The target is a peptidase S26 domain-containing protein from Aphanomyces: MGPSMHPTLPDGVFILVDKLTLRWKPLAAGDVVVASSPVNAQGSVCKRIIAVEGQFVKCRPRFEADAERVVEVPKGHVWVEGDNATASIDSRHYGPIPVALVWGRVAYKIWPPSEFAAVA

The starting antibody Fv, numbered sequentially along each chain: VH: QVQLVQSGAEVKKPGSSVKVSCKAFGGNINNFIISWVRQAPGQGLEWMGRINAMYGTTNYAQKFQGRVTLIADKSTNTAYMELSSLRSEDTAVYYCAGLFLSGVVFKGEIWGQGTMVTVSS VL: DIQMTQSPSSLSASVGDRVTITCRASQGVGDFVAWYQQKPEKAPKSLIYASDILHSGVPSRFSGSGSGTDFTLTISSLQPEDFATYYCQQFYSLEWTFGGGTKVEIK

Here is the predicted structure of the unmutated complex.
């Protein structure tokens, strides 16, 4: 994982990814997920879901003086952001991502032992 | 310039259903989230539900779940709200409001003129 | 659902007055509050969305502020055409809710 989820997921932490509940537990705002990268076909991303289908997000482009944008998350998509905004390339840059790209939910930090915890 | 024009006033008996139409002029209904809001005489605004016309996806207020059905019909450029099992407390003006999207980005909001529905025995 | 508590329920004011109307959400709604104006026997008119963004064509004497749970609509200098009922609405959740309304009357 890059620094985009710092401090929630510090560098060098090993995580438990839950692939099983994707079938019956809907993705929700607040979930930390792993997904295929929407911009690099061989890459993966780990981000937090901020909004799901039908919810709105307010997006202000960096370095523009123009008005903020309000976006409705479309059917079959989620809006994802890294917890560390300054180090994250996410939906603020490439927009909502298809749910089909999400392949896991991050449940726990499992290594090192000092970091063992459920992901919040 | 886009306009939403609603169907005319209706008088209904308890236990029946009403279907209010909301037709878009000067634009494509598929570019709207259509929200339905009612107002009983002398009362405030009460949100009923919404439909994303592009996808047909709906969200309803819990109070109306099971009694309200929202439909968007691209072929007639018209949204519909159907409310079943009518009671006297359903007497209200029913509004459609169109939230215009360009792609996924909200651009503006317009309101229909309202439709009076009177439920009396 | 998220309840929107609007205050005051009514107020009397004179042309030229600064008018402030508040709306409190029962839980955090981010910036996702809209404000509407309604005159008797007319459809509501959209004034403000996303807490502080003025709708196109709305006079600059209207402004909005707030985030989280507490939101304010301000009319800086009340005009004769501003006597109306004002509503807040949250659109943060999938179940949208209106406040109870604030009637602004001529003194």
């Amino acid at each position: 994982m890059g620094p985009s989820m710092h401090p929630t997921l510090p560098d060098g932490v090993f995580i438990l990814v839950d692939k099983l509940t994707l079938r019956w537990k809907p993705l929700a705002a607040g979930d930390v997920v792993v997904a295929s990268s929407p911009v690099n076909a061989q890459g993966s991303v780990c981000k937090r879901i901020i909004a799901v289908e039908g919810q709105f997000v307010k997006c202000r482009p960096r370095f523009e003086a123009d008005a903020e944008r309000v976006v409705e998350v479309p059917k079959g998509h989620v809006w994802v952001e890294g917890d560390n905004a300054t180090a994250s390339i996410d939906s603020r840059h490439y927009g909502p991502i298809p749910v089909a790209l999400v392949w896991g939910r991050v449940a726990y930090k499992i290594w090192p032992p000092s970091e063992f915890a459920a992901v919040a | 310039q886009v306009q939403l024009v609603q169907s005319g006033a209706e008088v209904k008996k308890p236990g029946s259903s009403v279907k209010v139409s909301c037709k878009a002029f000067g634009g494509n209904i598929n570019n709207f989230i259509i929200s339905w809001v009612r107002q009983a005489p002398g009362q405030g605004l009460e949100w009923m539900g919404r439909i994303n016309a592009m996808y047909g996806t709906t969200n309803y207020a819990q109070k109306f779940q099971g009694r309200v059905t929202l439909i968007a019909d691209k072929s007639t450029n018209t949204a519909y709200m159907e409310l079943s099992s009518l009671r006297s407390e359903d007497t209200a003006v029913y509004y459609c409001a169109g939230l215009f999207l360009s792609g996924v980005v909200f651009k503006g909001e317009i309101w229909g003129q309202g439709t009076m529905v009177t439920v009396s025995s | 659902d998220i309840q929107m508590t609007q205050s005051p329920s009514s107020l009397s004011a004179s042309v030229g007055d600064r008018v402030t109307i508040t709306c409190r959400a029962s839980q955090g709604v981010g910036d996702f509050v809209a404000w509407y104006q309604q005159k008797p026997e007319k459809a509501p008119k959209s004034l403000i969305y996303a807490s502080d963004i003025l709708h196109s064509g709305v006079p600059s004497r209207f402004s909005g502020s707030g985030s989280g749970t507490d939101f304010t609509l301000t009319i800086s200098s009340l005009q004769p055409e501003d006597f109306a009922t004002y509503y807040c609405q949250q659109f943060y959740s999938l179940e949208w809710t209106f406040g109870g309304g604030t009637k602004v009357e001529i003194k």

All structures and binding changes here are computed predictions, not laboratory measurements.

In the starting design, VL D52 (CDR-L2) forms a salt bridge with target K58 near the like-charged E68, while VL L94 (CDR-L3) rests against target G54 and Q55. Would I regret ordering VL D52F + VL L94G?

Probably: predicted binding is far worse, and the start remains the running best. No reliable binding pose emerges. Phenylalanine cannot pair with lysine's charge and glycine has no side chain to pack, so either substitution could be responsible.

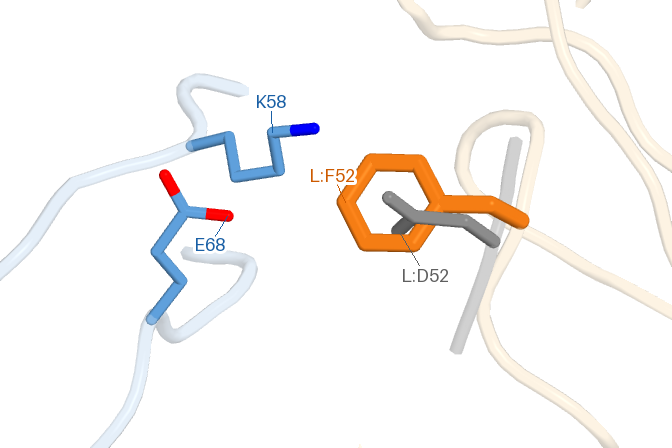
VL D52F near target K58 and E68, with the old side chain gray, the new one orange and target residues blue. Throughout, dashed lines are the polar contacts of just the one model drawn; the text follows the consensus of the predictions, so the two can differ.

VH R50 (CDR-H2) lies against target G54, hydrogen-bonds to its backbone and pairs with target E72. Does VH R50M + VL D52Y, which also replaces a partner of target K58, strengthen or weaken the complex?

It weakens the modelled complex greatly and is discarded. The antibody has no dependable placement, plausibly because two salt bridges disappear together.

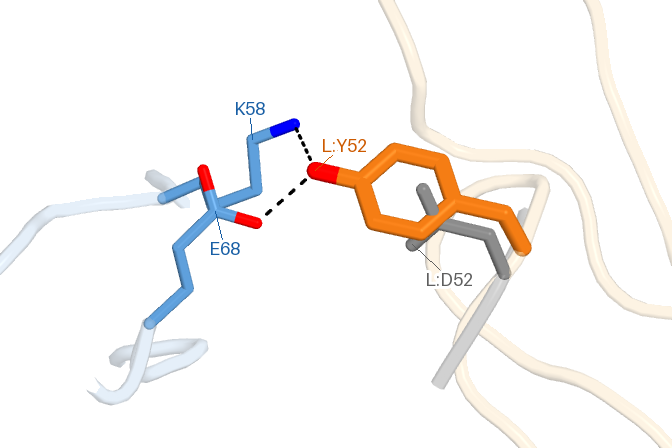
VL D52Y beside target K58 and E68.

In CDR-L2, VL A50 and VL I53 both pack against target K58, and A50's backbone hydrogen-bonds to it. What happens to binding with VL A50E + VL I53Y?

It is predicted to fall sharply, so neither substitution stays. The pose is uncertain. Although glutamate complements lysine, two larger side chains may crowd this spot or add too much negative charge near target E68.

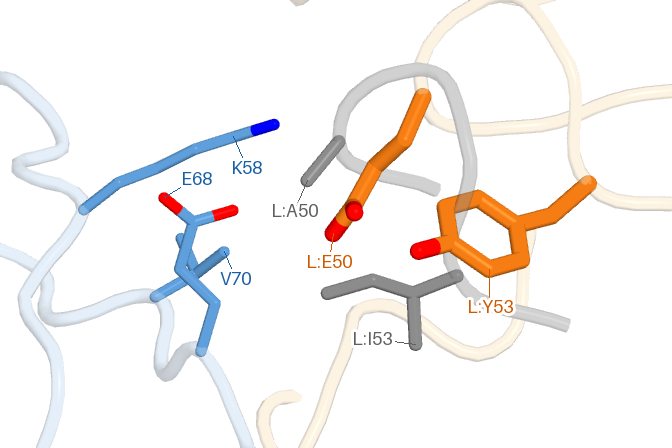
VL A50E + VL I53Y with target K58, E68 and V70.

VH N30 (CDR-H1) has no consistent target contact, and VH L99 (CDR-H3) only grazes target F56. Does VH N30S + VH L99I raise, lower or preserve binding?

It preserves predicted binding, leaving the running best unchanged. Neither new residue contacts the target steadily, so there was probably little to lose.

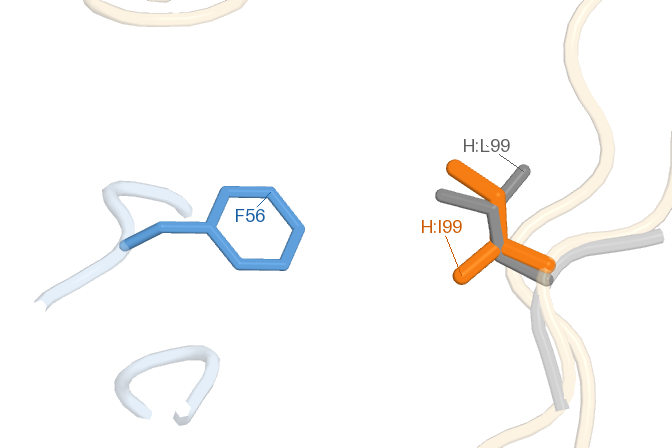
VH L99I near target F56.

VH V104 (CDR-H3) packs against target V71 and P74 and shares a backbone hydrogen bond with target E72. VL W96 (CDR-L3) leans on target F56. Would VH V104N + VL W96Y disrupt binding?

No, predicted binding looks undisturbed, though the pair is not adopted. VH N104 keeps the backbone bond and P74 contact, loses V71 and adds a hydrogen bond to E72. VL Y96 merely brushes F56. The new bond may offset the lost packing, or neither may matter much.

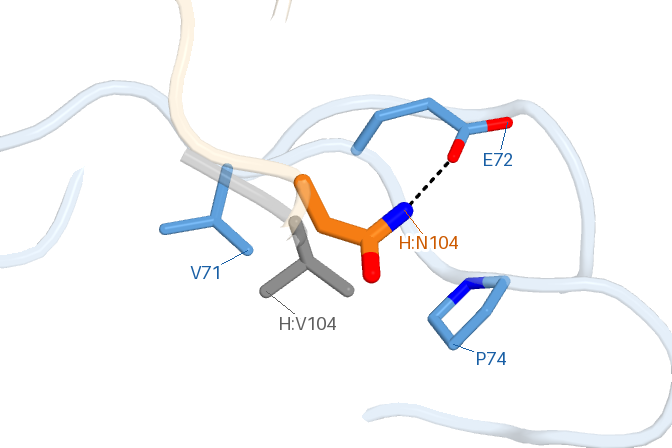
VH V104N with target V71, E72 and P74.

VH R50 engages target G54 and E72, and VL F91 (CDR-L3) packs against target F56. Is VH R50Y + VL F91L an order I'd regret?

Probably, since computed binding drops steeply, and the start stands. No convincing pose remains. Tyrosine lacks arginine's charge and leucine lacks an aromatic face, but this round cannot separate the two losses.

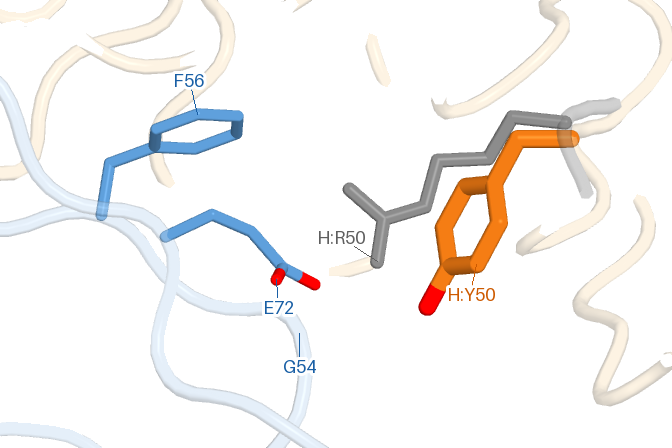
VH R50Y, laid onto the earlier design's pose, with target G54, F56 and E72.

The framework residue VL Y49 sits against target V70, and VL F91 against target F56. Does VL Y49N + VL F91I strengthen or weaken the complex?

It is predicted to weaken it severely and is dropped. The docking is unresolved. Removing two rings likely leaves this hydrophobic patch poorly covered. Both aliphatic replacements of F91 fare badly, though each comes with another substitution.

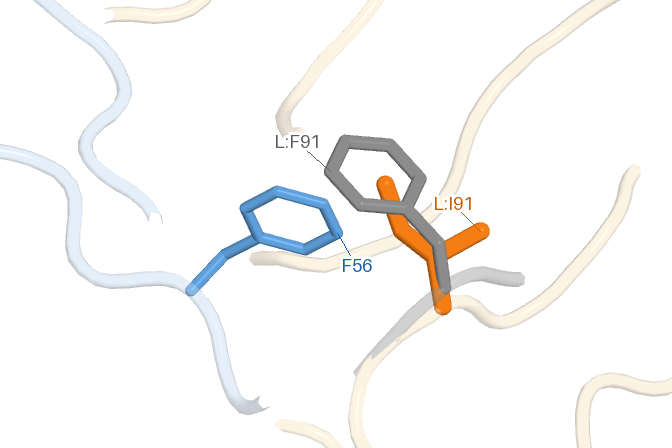
VL F91I beside target F56.

VH I33 (CDR-H1) touches target E72, while VL D31 (CDR-L1) packs against target K58 and forms a salt bridge with it. What happens to binding in the VH I33Y + VL D31W variant?

Predicted binding goes down a long way, so the running best holds. With no trustworthy pose, added bulk and the lost charge pair are both possible causes.

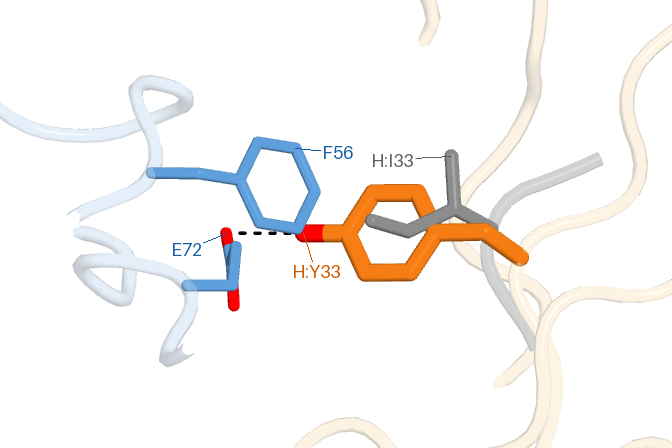
VH I33Y near target F56 and E72.

VH N52 (CDR-H2) hydrogen-bonds to target E72, and VH V104 contacts target V71, P74 and the E72 backbone. Does VH N52R + VH V104N raise, lower or preserve binding?

It raises predicted binding and becomes the running best. VH R52 packs against E72 and forms a salt bridge with it. VH N104 keeps the backbone bond and trades V71 and P74 for packing and another hydrogen bond with E72.

Elsewhere, VH I33 shifts from target E72 to F56, and the VL Y92 backbone bonds to target Q55. VH R50 stops packing on target G54, and VH Y55 leaves target P74. The new charge pair is a plausible source of the gain, since V104N brought none alongside W96Y, but N52R is never tested alone.

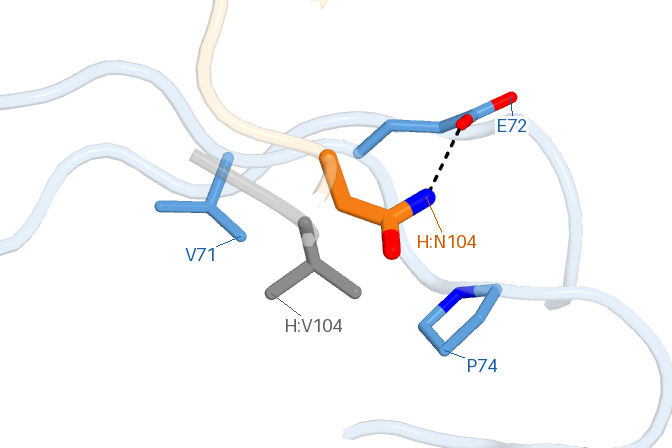
VH V104N among target V71, E72 and P74.

VH N104 now packs against and hydrogen-bonds to target E72, while VL Y92 (CDR-L3) holds target Q55 through its backbone. Would VH N104T + VL Y92G disrupt binding?

No, modelled binding is about the same, and the running best stays. VH T104 gives up the extra E72 contacts and touches target P74. Both positions retain their backbone bonds, which probably matter more than their side chains.

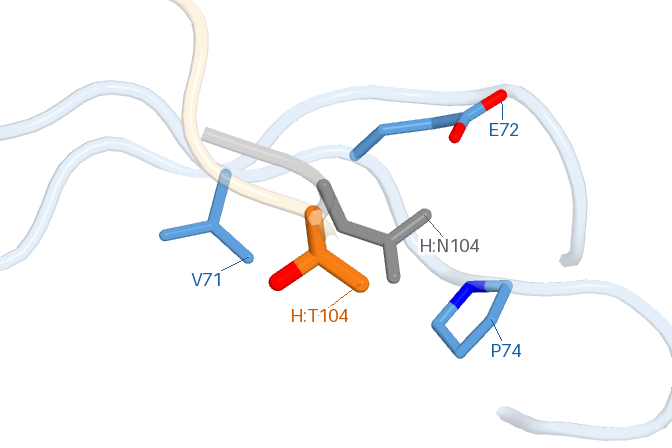
VH N104T with target V71, E72 and P74.

Next to VL Y92 and its backbone bond to target Q55, VL S93 skims the same residue. Would I regret ordering VL Y92L + VL S93G?

Not really: predicted binding is essentially unchanged, and the pair is set aside. Both new residues meet Q55 only faintly, suggesting that even this backbone bond is dispensable.

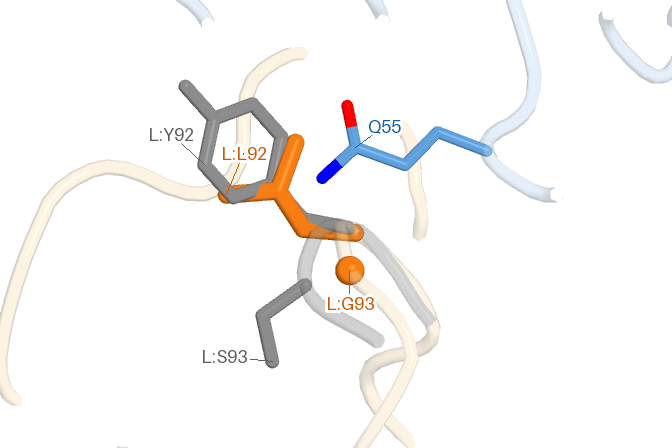
VL Y92L + VL S93G beside target Q55.

VH F106 (CDR-H3) packs against target V70 and bonds to it backbone to backbone, while VL D31 pairs with target K58. Does VH F106I + VL D31E strengthen or weaken the complex?

It strengthens the predicted complex and becomes the running best. VH I106 keeps both V70 interactions and also reaches target F56, as VH L99 now does. VL E31 retains the packing and salt bridge with K58. The branched isoleucine may fit this patch better, or the longer acid may reach lysine more comfortably.

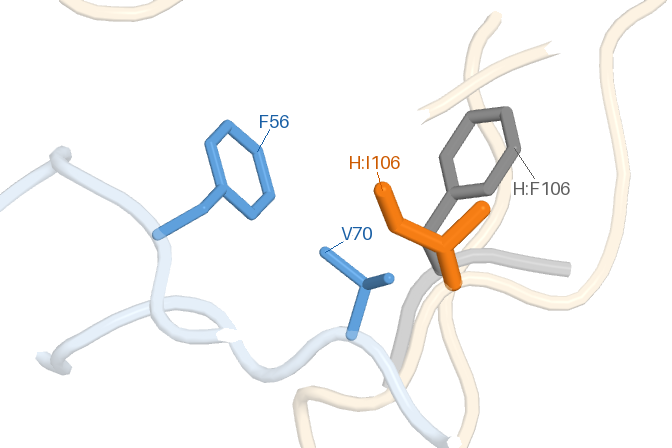
VH F106I with target F56 and V70.

VL S51 (CDR-L2) makes no lasting target contact, and VL W96 now only grazes target F56. What happens to binding with VL S51A + VL W96Y?

It is predicted to stay put, so nothing is carried forward. VL A51 stays clear of the target and VL Y96 touches F56 lightly. Either ring seems adequate at this marginal contact.

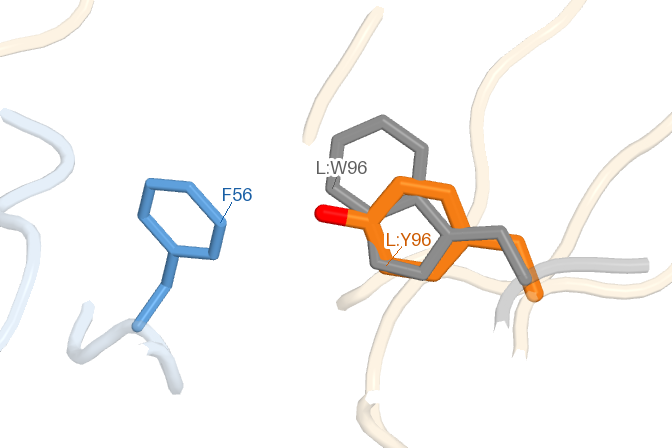
VL W96Y near target F56.

VH I106 spans target F56 and V70, and VL E31 is salt-bridged to target K58. Does VH I106F + VL E31F raise, lower or preserve binding?

It lowers predicted binding and is not kept. VH F106 holds V70, but both it and VH L99 lose F56. VL F31 packs against K58 without a salt bridge. The decline could reflect looser packing, the missing charge or both.

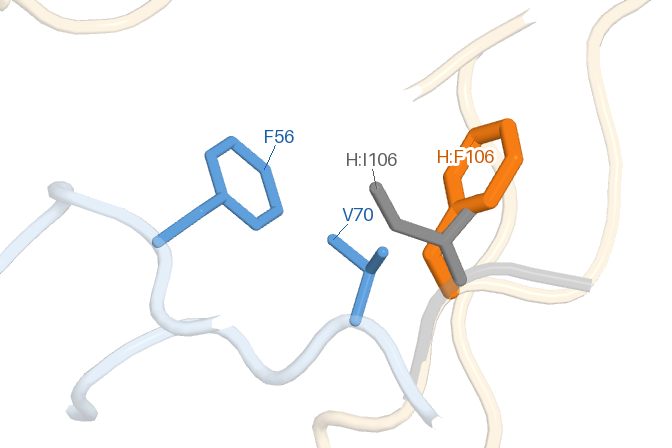
VH I106F with target F56 and V70.

The best design overall carries VH N52R + VH V104N + VH F106I + VL D31E. It is predicted to bind better than the start, with moderate confidence in its interface: VH: QVQLVQSGAEVKKPGSSVKVSCKAFGGNINNFIISWVRQAPGQGLEWMGRIRAMYGTTNYAQKFQGRVTLIADKSTNTAYMELSSLRSEDTAVYYCAGLFLSGNVIKGEIWGQGTMVTVSS VL: DIQMTQSPSSLSASVGDRVTITCRASQGVGEFVAWYQQKPEKAPKSLIYASDILHSGVPSRFSGSGSGTDFTLTISSLQPEDFATYYCQQFYSLEWTFGGGTKVEIK

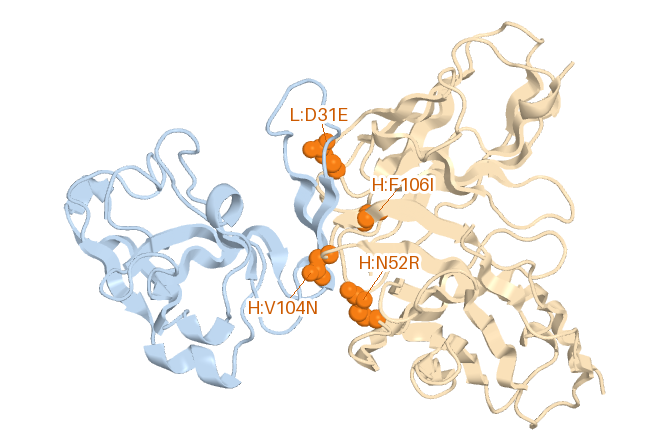
The whole final complex, with the target pale blue, the binder pale orange and side chains that differ from the start as orange spheres.

The predictions favor a binder that covers the target's strands at F56 and V70 and meets the charges of K58 and E72. Around F56 and V70, they favor aromatics at VL 32, 49 and 91, with leucine at VH 99 and isoleucine at VH 106. For K58, they favor acids at VL 31 and 52, supported by VL A50 and I53. On the E72 side, they favor arginine at VH 52, with VH R50 bonding to the target G54 backbone.

VH 104 and 106 bond to the target's backbone at E72 and V70, and VH 104 accepts valine, asparagine or threonine. VH 30 and VL 51, 92, 93 and 96 tolerate the changes tried. The predictions argue against replacing the acids around K58 with aromatics, removing VH R50, enlarging VH I33 or VL A50 and I53, and stripping the rings from VL Y49 and F91. Because every round changes two residues, these preferences are inferred from pairs.